Designing an antibody Fv against a CDGSH-type zinc finger protein

The target is a CDGSH-type zinc finger domain protein from Planctomycetia. The site is mostly loop, bordered by strands and a short helix. Every structure and binding outcome here is computed rather than measured.

Target sequence: MNSQVDLLQTQPQMNEVIIRTRENGPLVITGPVTIIDHQYSRFDLPPGKNIALCRCGASQNKPFCDGAHRQCGFIATELATGHNSPDASH

Starting heavy and light variable domains: VH: EVQLVESGGGVVQPGGSLRLSCAASGFTISSLNMHWVRQAPGKGLEWVSVIKGSSGSTYYADSVKGRFSISRDDSKNSLYLQMNSLRTEDTALYYCAKDEWLKVPGEEYYALIILVWGQGTTVTVSS VL: QSVLTQPPSASGTPGQRVTISCSGSSSKTAALPVNWYQQLPGTAPKLLIYSNSYRPSGVPDRFSGSKSGTSASLAISGLQSEDEADYYCAARIPNNRIVFGGGTKLTVL

Computed backbone of the complex, before any changes:
Amino acid sequence: MNSQVDLLQTQPQMNEVIIRTRENGPLVITGPVTIIDHQYSRFDLPPGKNIALCRCGASQNKPFCDGAHRQCGFIATELATGHNSPDASH
Amino acid sequence: EVQLVESGGGVVQPGGSLRLSCAASGFTISSLNMHWVRQAPGKGLEWVSVIKGSSGSTYYADSVKGRFSISRDDSKNSLYLQMNSLRTEDTALYYCAKDEWLKVPGEEYYALIILVWGQGTTVTVSS
Amino acid sequence: QSVLTQPPSASGTPGQRVTISCSGSSSKTAALPVNWYQQLPGTAPKLLIYSNSYRPSGVPDRFSGSKSGTSASLAISGLQSEDEADYYCAARIPNNRIVFGGGTKLTVL
């Protein structure tokens, strides 16, 4: 068993892209991505493994998050578990 | 060390043309957005133009649109501003400036901010 | 008329706290993250504050930024004679364009 200790049971490393919602905030992408515009040109990406995308629509550096969600009162609290019917949860 | 050095300023008559240069060192000119910002004598800062890093797309202030052209030459690691149909109101100190991604503490995003400036080159348009 | 409005001047005496305001002309411009630049006489602008309130490395903590509703503010505590400069607020608008406020000349009396 490799010494990797996390809740994701991947061994070897899977080439997956994870998109996580932040409560009242951006979509955060982890994993290798290329982001292109509607004319198929590439955006310059922020450094690091995590790339935050605008979810609120108010960013001035779209498609990237610039913190505008904190100023515009954006609310998004949905949880994946909250979208299932009670019968489906059994 | 990241440095920007402007050159090519001078005195020119109205209707004339001038080409400004900005030599970049310590980074690749096409790696992120590059800007021209000007400052008329005794006045505030005025954004003039941007060229985007990856795409090379260009945008201009309304006051210069159709007269000025921003470009870069990757082999010389240099930014240019071609200024045509110059007017007296174009008289200014012209700065070359570079965007940077700055980490926002406690957040999962970066801010895109003009961080590095050159010292400027002076353009005087007078009859 | 500038999209970002600053008072044309401000003044204070050494040791005082001075604030400089920056406000947008519309509800959309009021929500923009604001950056602050200091321009000492004869020099290029220097970033003091980004995204309303963050200091880049090397900027003294007596410089602070905040934003409340429609107005951003730069505060300088413990005012010093070398703080005499022009101060600009700035914001990014679509396509990586920049808008600067008109600037505030700070005099240290």

Numbering runs sequentially along each chain, without an antibody scheme. Binder residues are marked heavy or light, and all others belong to the target. At the start, heavy CDR-H1 and CDR-H2 meet D44, and light CDR-L1 meets Q60. The long CDR-H3 covers L45 to P47, N61 and F64 to G67, while its glutamates pair with R20, R22 and R70. This Fv is the first working design, and each candidate is made from and compared with the working design of the moment.

1. Heavy S to Y at position 55, in CDR-H2, is predicted to make the binder less sticky toward the target. The serine only grazes S41 and R42, and the tyrosine lies against both. However, heavy L32 loses its contact with D44, and heavy G53 loses its backbone hydrogen bond to it. The ring seems to win its contacts by displacing more useful ones.

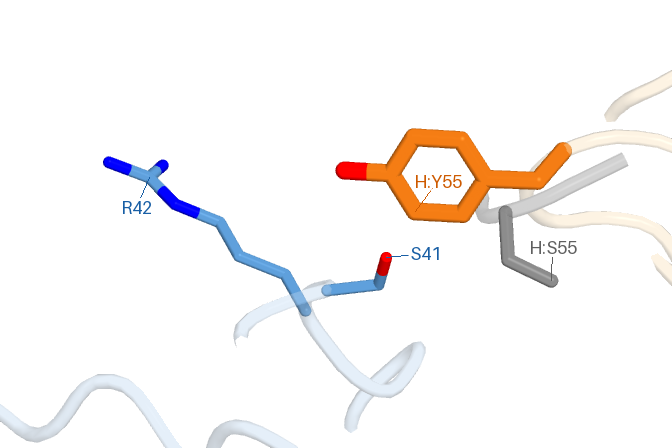
Heavy S to Y at position 55 beside S41 and R42, with the old side chain gray, the new one orange and target residues blue. These views use one predicted model apiece and draw its polar contacts as dashes; the text goes by what most predictions agree on, which may be fewer bonds.

2. Heavy G to T at position 53, in CDR-H2, is computed to be unfavorable for binding. The glycine backbone hydrogen-bonds to D44, whereas the threonine candidate cannot be placed with confidence. A branched side chain may crowd this spot, but without a reliable structure that is conjecture.

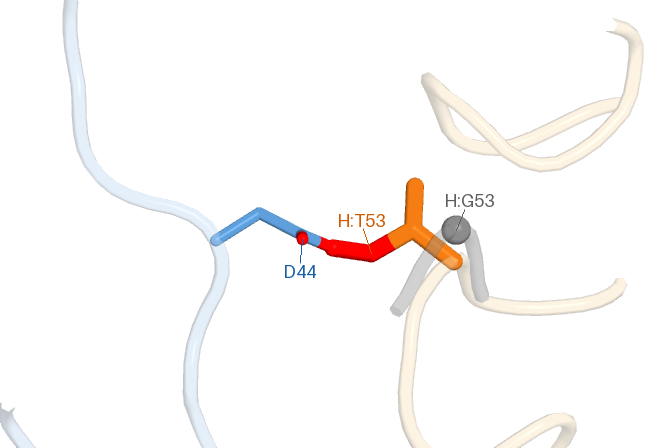
Heavy G to T at position 53, with target D44.

3. Carrying heavy L to A at position 112, in CDR-H3, the binder has impaired predicted binding. Leucine rests against N61, which alanine scarcely reaches. Even a polar target residue offers surface to cover, and a methyl group is probably too short to do it.

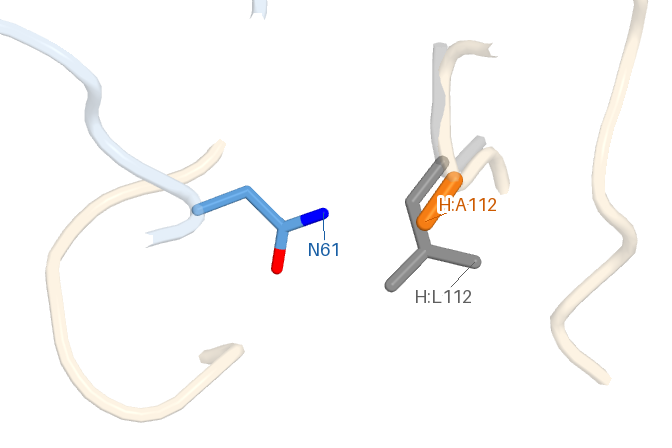
Heavy L to A at position 112, with target N61.

4. Light L to I at position 32, in CDR-L1, is expected to improve binding greatly. Both isomers sit against Q60, so the local contact does not explain the gain. The differences lie elsewhere: heavy S54 hydrogen-bonds to the R42 backbone, heavy E108 settles against R22, and heavy Y109 reaches H69. Branching nearer the backbone may reseat the whole Fv a little. This candidate becomes the working design.

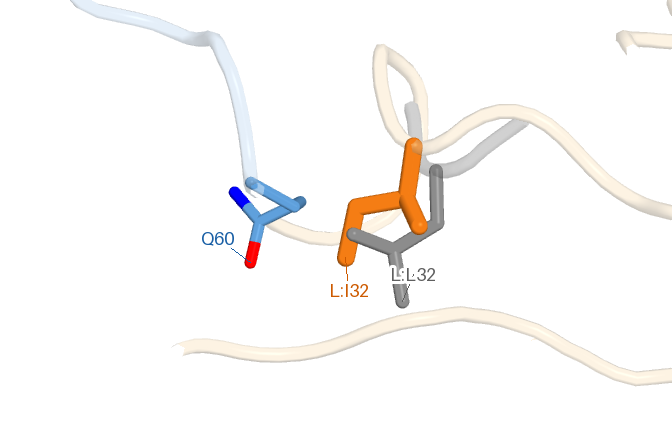
Light L to I at position 32, with target Q60.

5. Heavy S to T at position 54, in CDR-H2, gives no real change in predicted affinity. Threonine retains a hydroxyl and keeps the backbone and side-chain hydrogen bonds to D44. The bond to the R42 backbone disappears, apparently at little cost. The working design keeps serine.

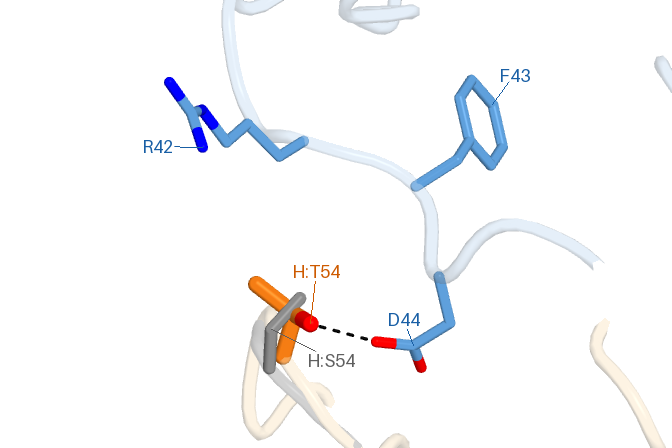
Heavy S to T at position 54, with target R42, F43 and D44.

6. Grafting light I to L at position 93, in CDR-L3, onto the working design leaves its modelled grip about the same. Either residue merely brushes Q60, so the branching probably has little to act on. The edit is not kept.

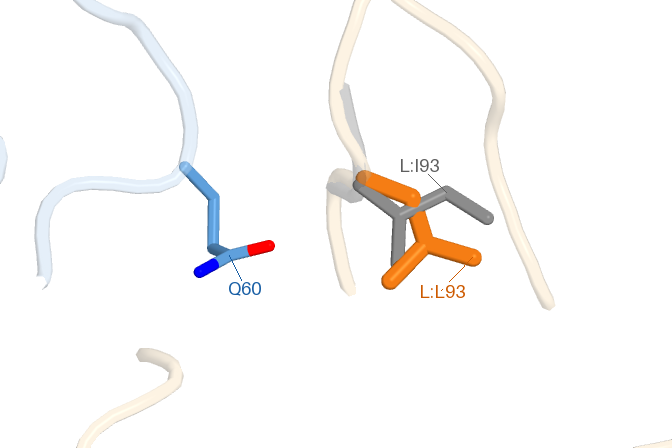
Light I to L at position 93, with target Q60.

7. Heavy S to R at position 31, in CDR-H1, leaves the binder about as sticky as before in the prediction. Arginine could in principle pair with D44, but like serine it hardly meets it, and no salt bridge forms. Heavy E108 also loses its close fit against R22. Serine stays.

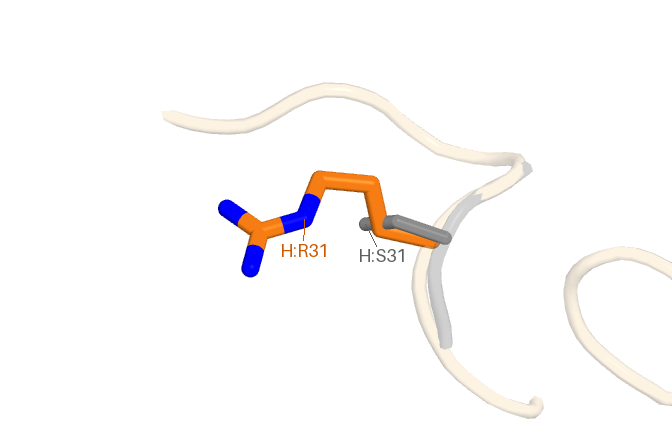
Heavy S to R at position 31, with no target residue close enough to be drawn.

8. Light P to S at position 94, in CDR-L3, has little computed effect on binding. Proline makes only glancing contact with Q60, while the serine backbone hydrogen-bonds to it. Replacing proline frees a backbone NH, but the new bond brings no clear benefit, and the edit is dropped.

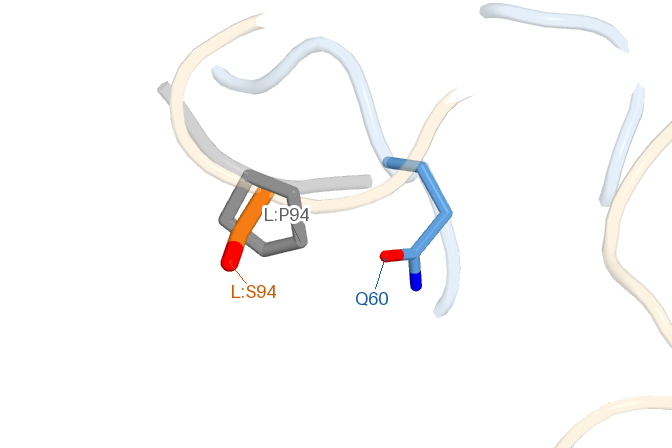
Light P to S at position 94, with target Q60.

9. With heavy Y to V at position 109, in CDR-H3, predicted binding is severely impaired. Tyrosine spreads across C65, D66, G67 and H69, whereas valine covers only C65 and D66. Next door, heavy E108 gains a hydrogen bond to N50 but fits less closely against R22. A short, branched side chain seems a poor substitute for a flat ring on this stretch.

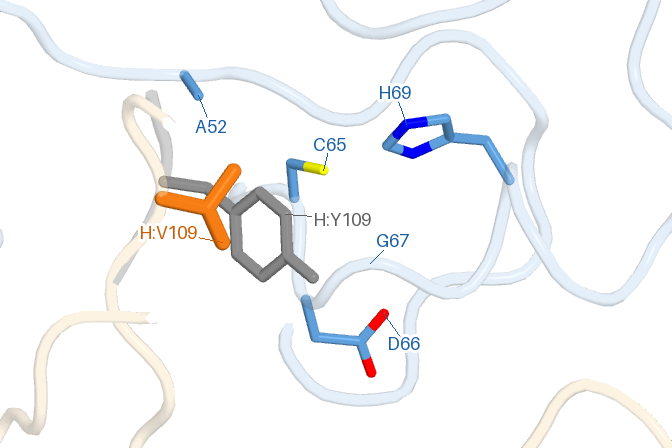
Heavy Y to V at position 109, with target A52, C65, D66, G67 and H69.

10. Heavy S to E at position 54 is expected to leave binding much as it is. Glutamate gives up the side-chain hydrogen bond to D44 and the bond to the R42 backbone, and it brings negative charge close to D44. It does lie along R42, which may compensate. As with threonine, the backbone bond to D44 survives, suggesting that it matters more than the side chain. Serine is retained.

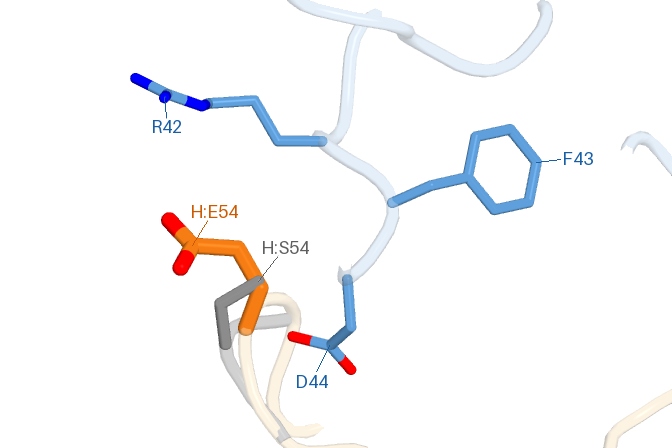
Heavy S to E at position 54, with target R42, F43 and D44.

11. Heavy Y to H at position 109 yields essentially no change in computed affinity. Histidine lets go of H69, as valine does, but still covers C65, D66 and G67. That points to a flat ring reaching G67 as the important feature, with H69 and the tyrosine hydroxyl dispensable. The working design keeps tyrosine.

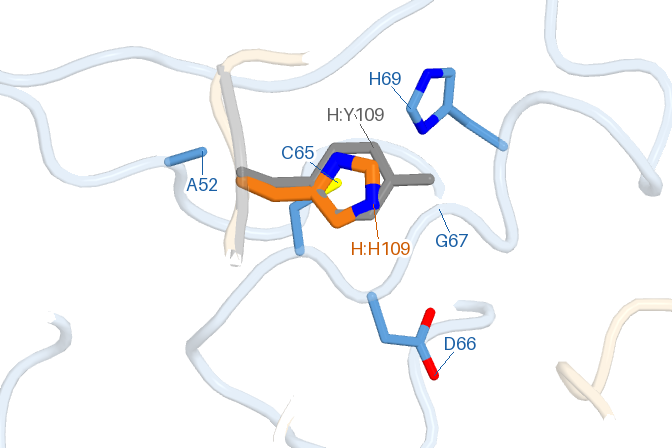
Heavy Y to H at position 109, with target A52, C65, D66, G67 and H69.

12. Adding heavy Y to W at position 110, in CDR-H3, improves the predicted grip on the target. Both rings lie against P46 and P47, and tryptophan adds a hydrogen bond to the P47 backbone. Prolines make good partners for aromatic faces, and the indole offers a broader face along with an NH donor. These plausibly outweigh a looser fit of heavy E108 against R22. This candidate becomes the working design.

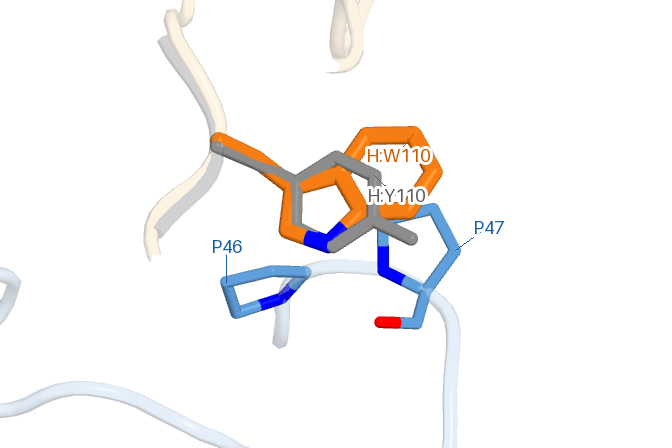
Heavy Y to W at position 110, with target P46 and P47.

13. Heavy I to V at position 113, in CDR-H3, is predicted to make the binder neither more nor less sticky. Neither residue touches the target consistently, so trimming a carbon probably goes unnoticed at the interface. Isoleucine stays.

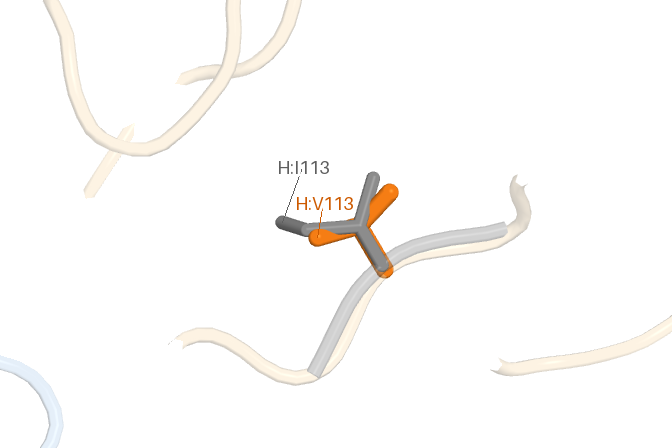
Heavy I to V at position 113, with no target residue near enough to be drawn.

14. Light I to V at position 32 has no appreciable effect on modelled binding. Valine keeps the contact with Q60. It also shares isoleucine's branching at the beta carbon, which leucine lacks, so shape near the backbone may count for more than length. Isoleucine is retained.

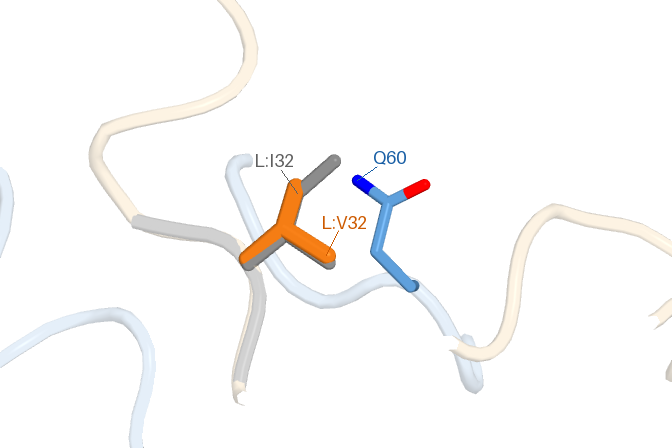
Light I to V at position 32, with target Q60.

15. Carrying heavy G to Y at position 53, the binder is impaired in predicted binding. The ring leans on D44, but glycine's backbone hydrogen bond is gone. Together with the threonine result, this suggests that the loop needs glycine's small size or flexibility to present its backbone to D44.

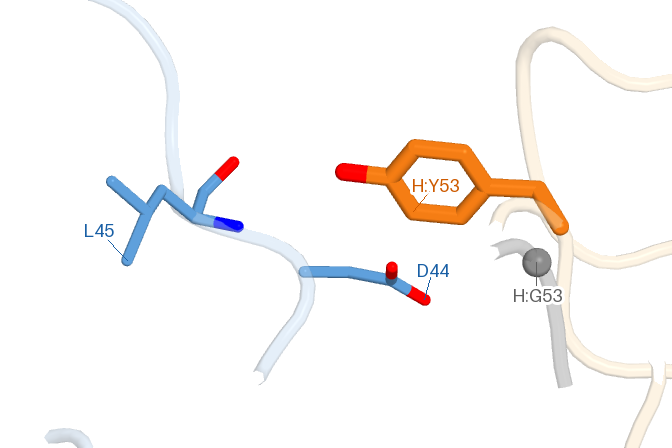
Heavy G to Y at position 53, with target D44 and L45.

16. Heavy E to S at position 108, in CDR-H3, is expected to leave binding roughly as is. Glutamate forms salt bridges with R20 and R22 and touches V28, while serine only hydrogen-bonds to R22. The contacts would suggest a loss, but exposed salt bridges may barely repay the cost of shedding water. Glutamate stays.

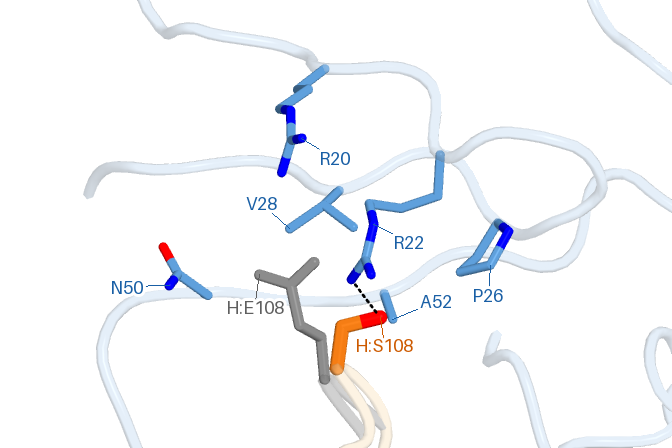
Heavy E to S at position 108, with target R20, R22, P26, V28, N50 and A52.

17. Light P to D at position 94 gives a gain in predicted affinity. Where proline just skims Q60, the aspartate backbone hydrogen-bonds to it. Serine does that too without benefit, so the difference probably lies nearby: light N95 now makes a backbone-to-backbone bond with Q60 and bonds to the N61 backbone, and heavy L112 regains its fit against N61. Aspartate may favor a loop shape that lines these up. This candidate becomes the working design.

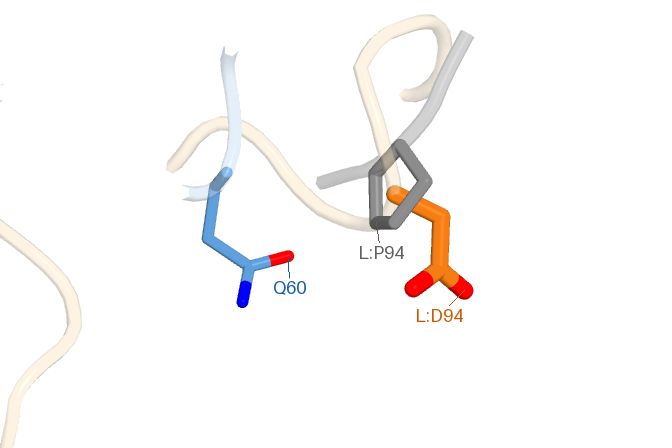
Light P to D at position 94, with target Q60.

18. Grafting light I to Y at position 93 onto the working design leaves its computed grip about unchanged. Even this large ring only grazes Q60, as isoleucine and leucine do, so the position seems poorly placed to add contact. The edit is not kept.

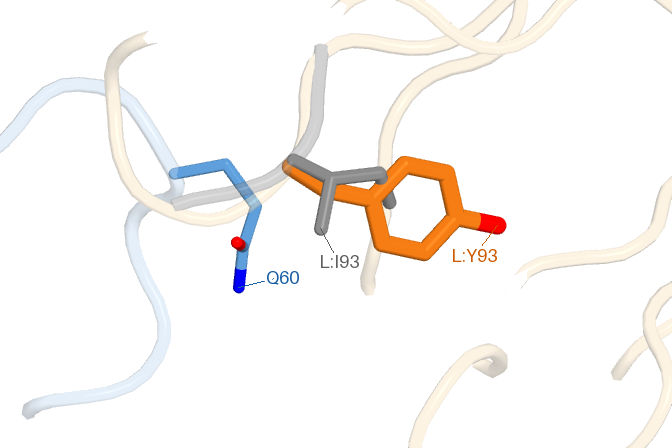
Light I to Y at position 93, with target Q60.

The best design overall is candidate 17, which carries light L to I at position 32, heavy Y to W at position 110 and light P to D at position 94. Its predicted binding is far better than at the start, and its interface is modelled with confidence.

Final sequences: VH: EVQLVESGGGVVQPGGSLRLSCAASGFTISSLNMHWVRQAPGKGLEWVSVIKGSSGSTYYADSVKGRFSISRDDSKNSLYLQMNSLRTEDTALYYCAKDEWLKVPGEEYWALIILVWGQGTTVTVSS VL: QSVLTQPPSASGTPGQRVTISCSGSSSKTAAIPVNWYQQLPGTAPKLLIYSNSYRPSGVPDRFSGSKSGTSASLAISGLQSEDEADYYCAARIDNNRIVFGGGTKLTVL

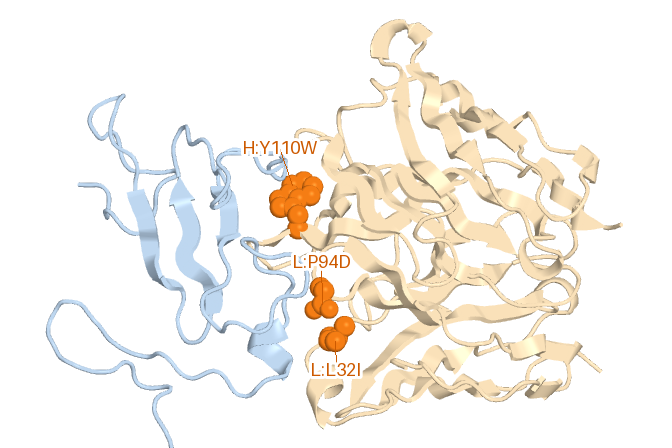
The whole final complex, with the target pale blue, the binder pale orange and side chains that differ from the start as orange spheres.

On the heavy chain, the predictions favor aromatic rings over the target's loops. Heavy 109 needs a ring across C65 to G67, either tyrosine or histidine. Heavy 110 prefers tryptophan on P46 and P47, although its hydrogen bond is absent from the final model. Heavy 112 needs leucine's reach toward N61, and CDR-H2 does best with glycine at 53 and a small residue at 55, leaving its backbone free to meet D44. Heavy W101, on L45 to P47 and F64, and heavy E107, paired with R70, also sit in the interface but are untested.

On the light chain, the predictions favor isoleucine or valine at 32, against Q60, and aspartate at 94, with light N95 bonding to the backbone from Q60 to K62. Light A31 and P33 add untested contacts between D66 and C72. Heavy 31, 54, 108 and 113 and light 93 tolerate the replacements tried, without computed gain. The predictions argue against adding bulk at heavy 53 or 55, replacing the ring at heavy 109 with a short aliphatic side chain, and shortening heavy 112.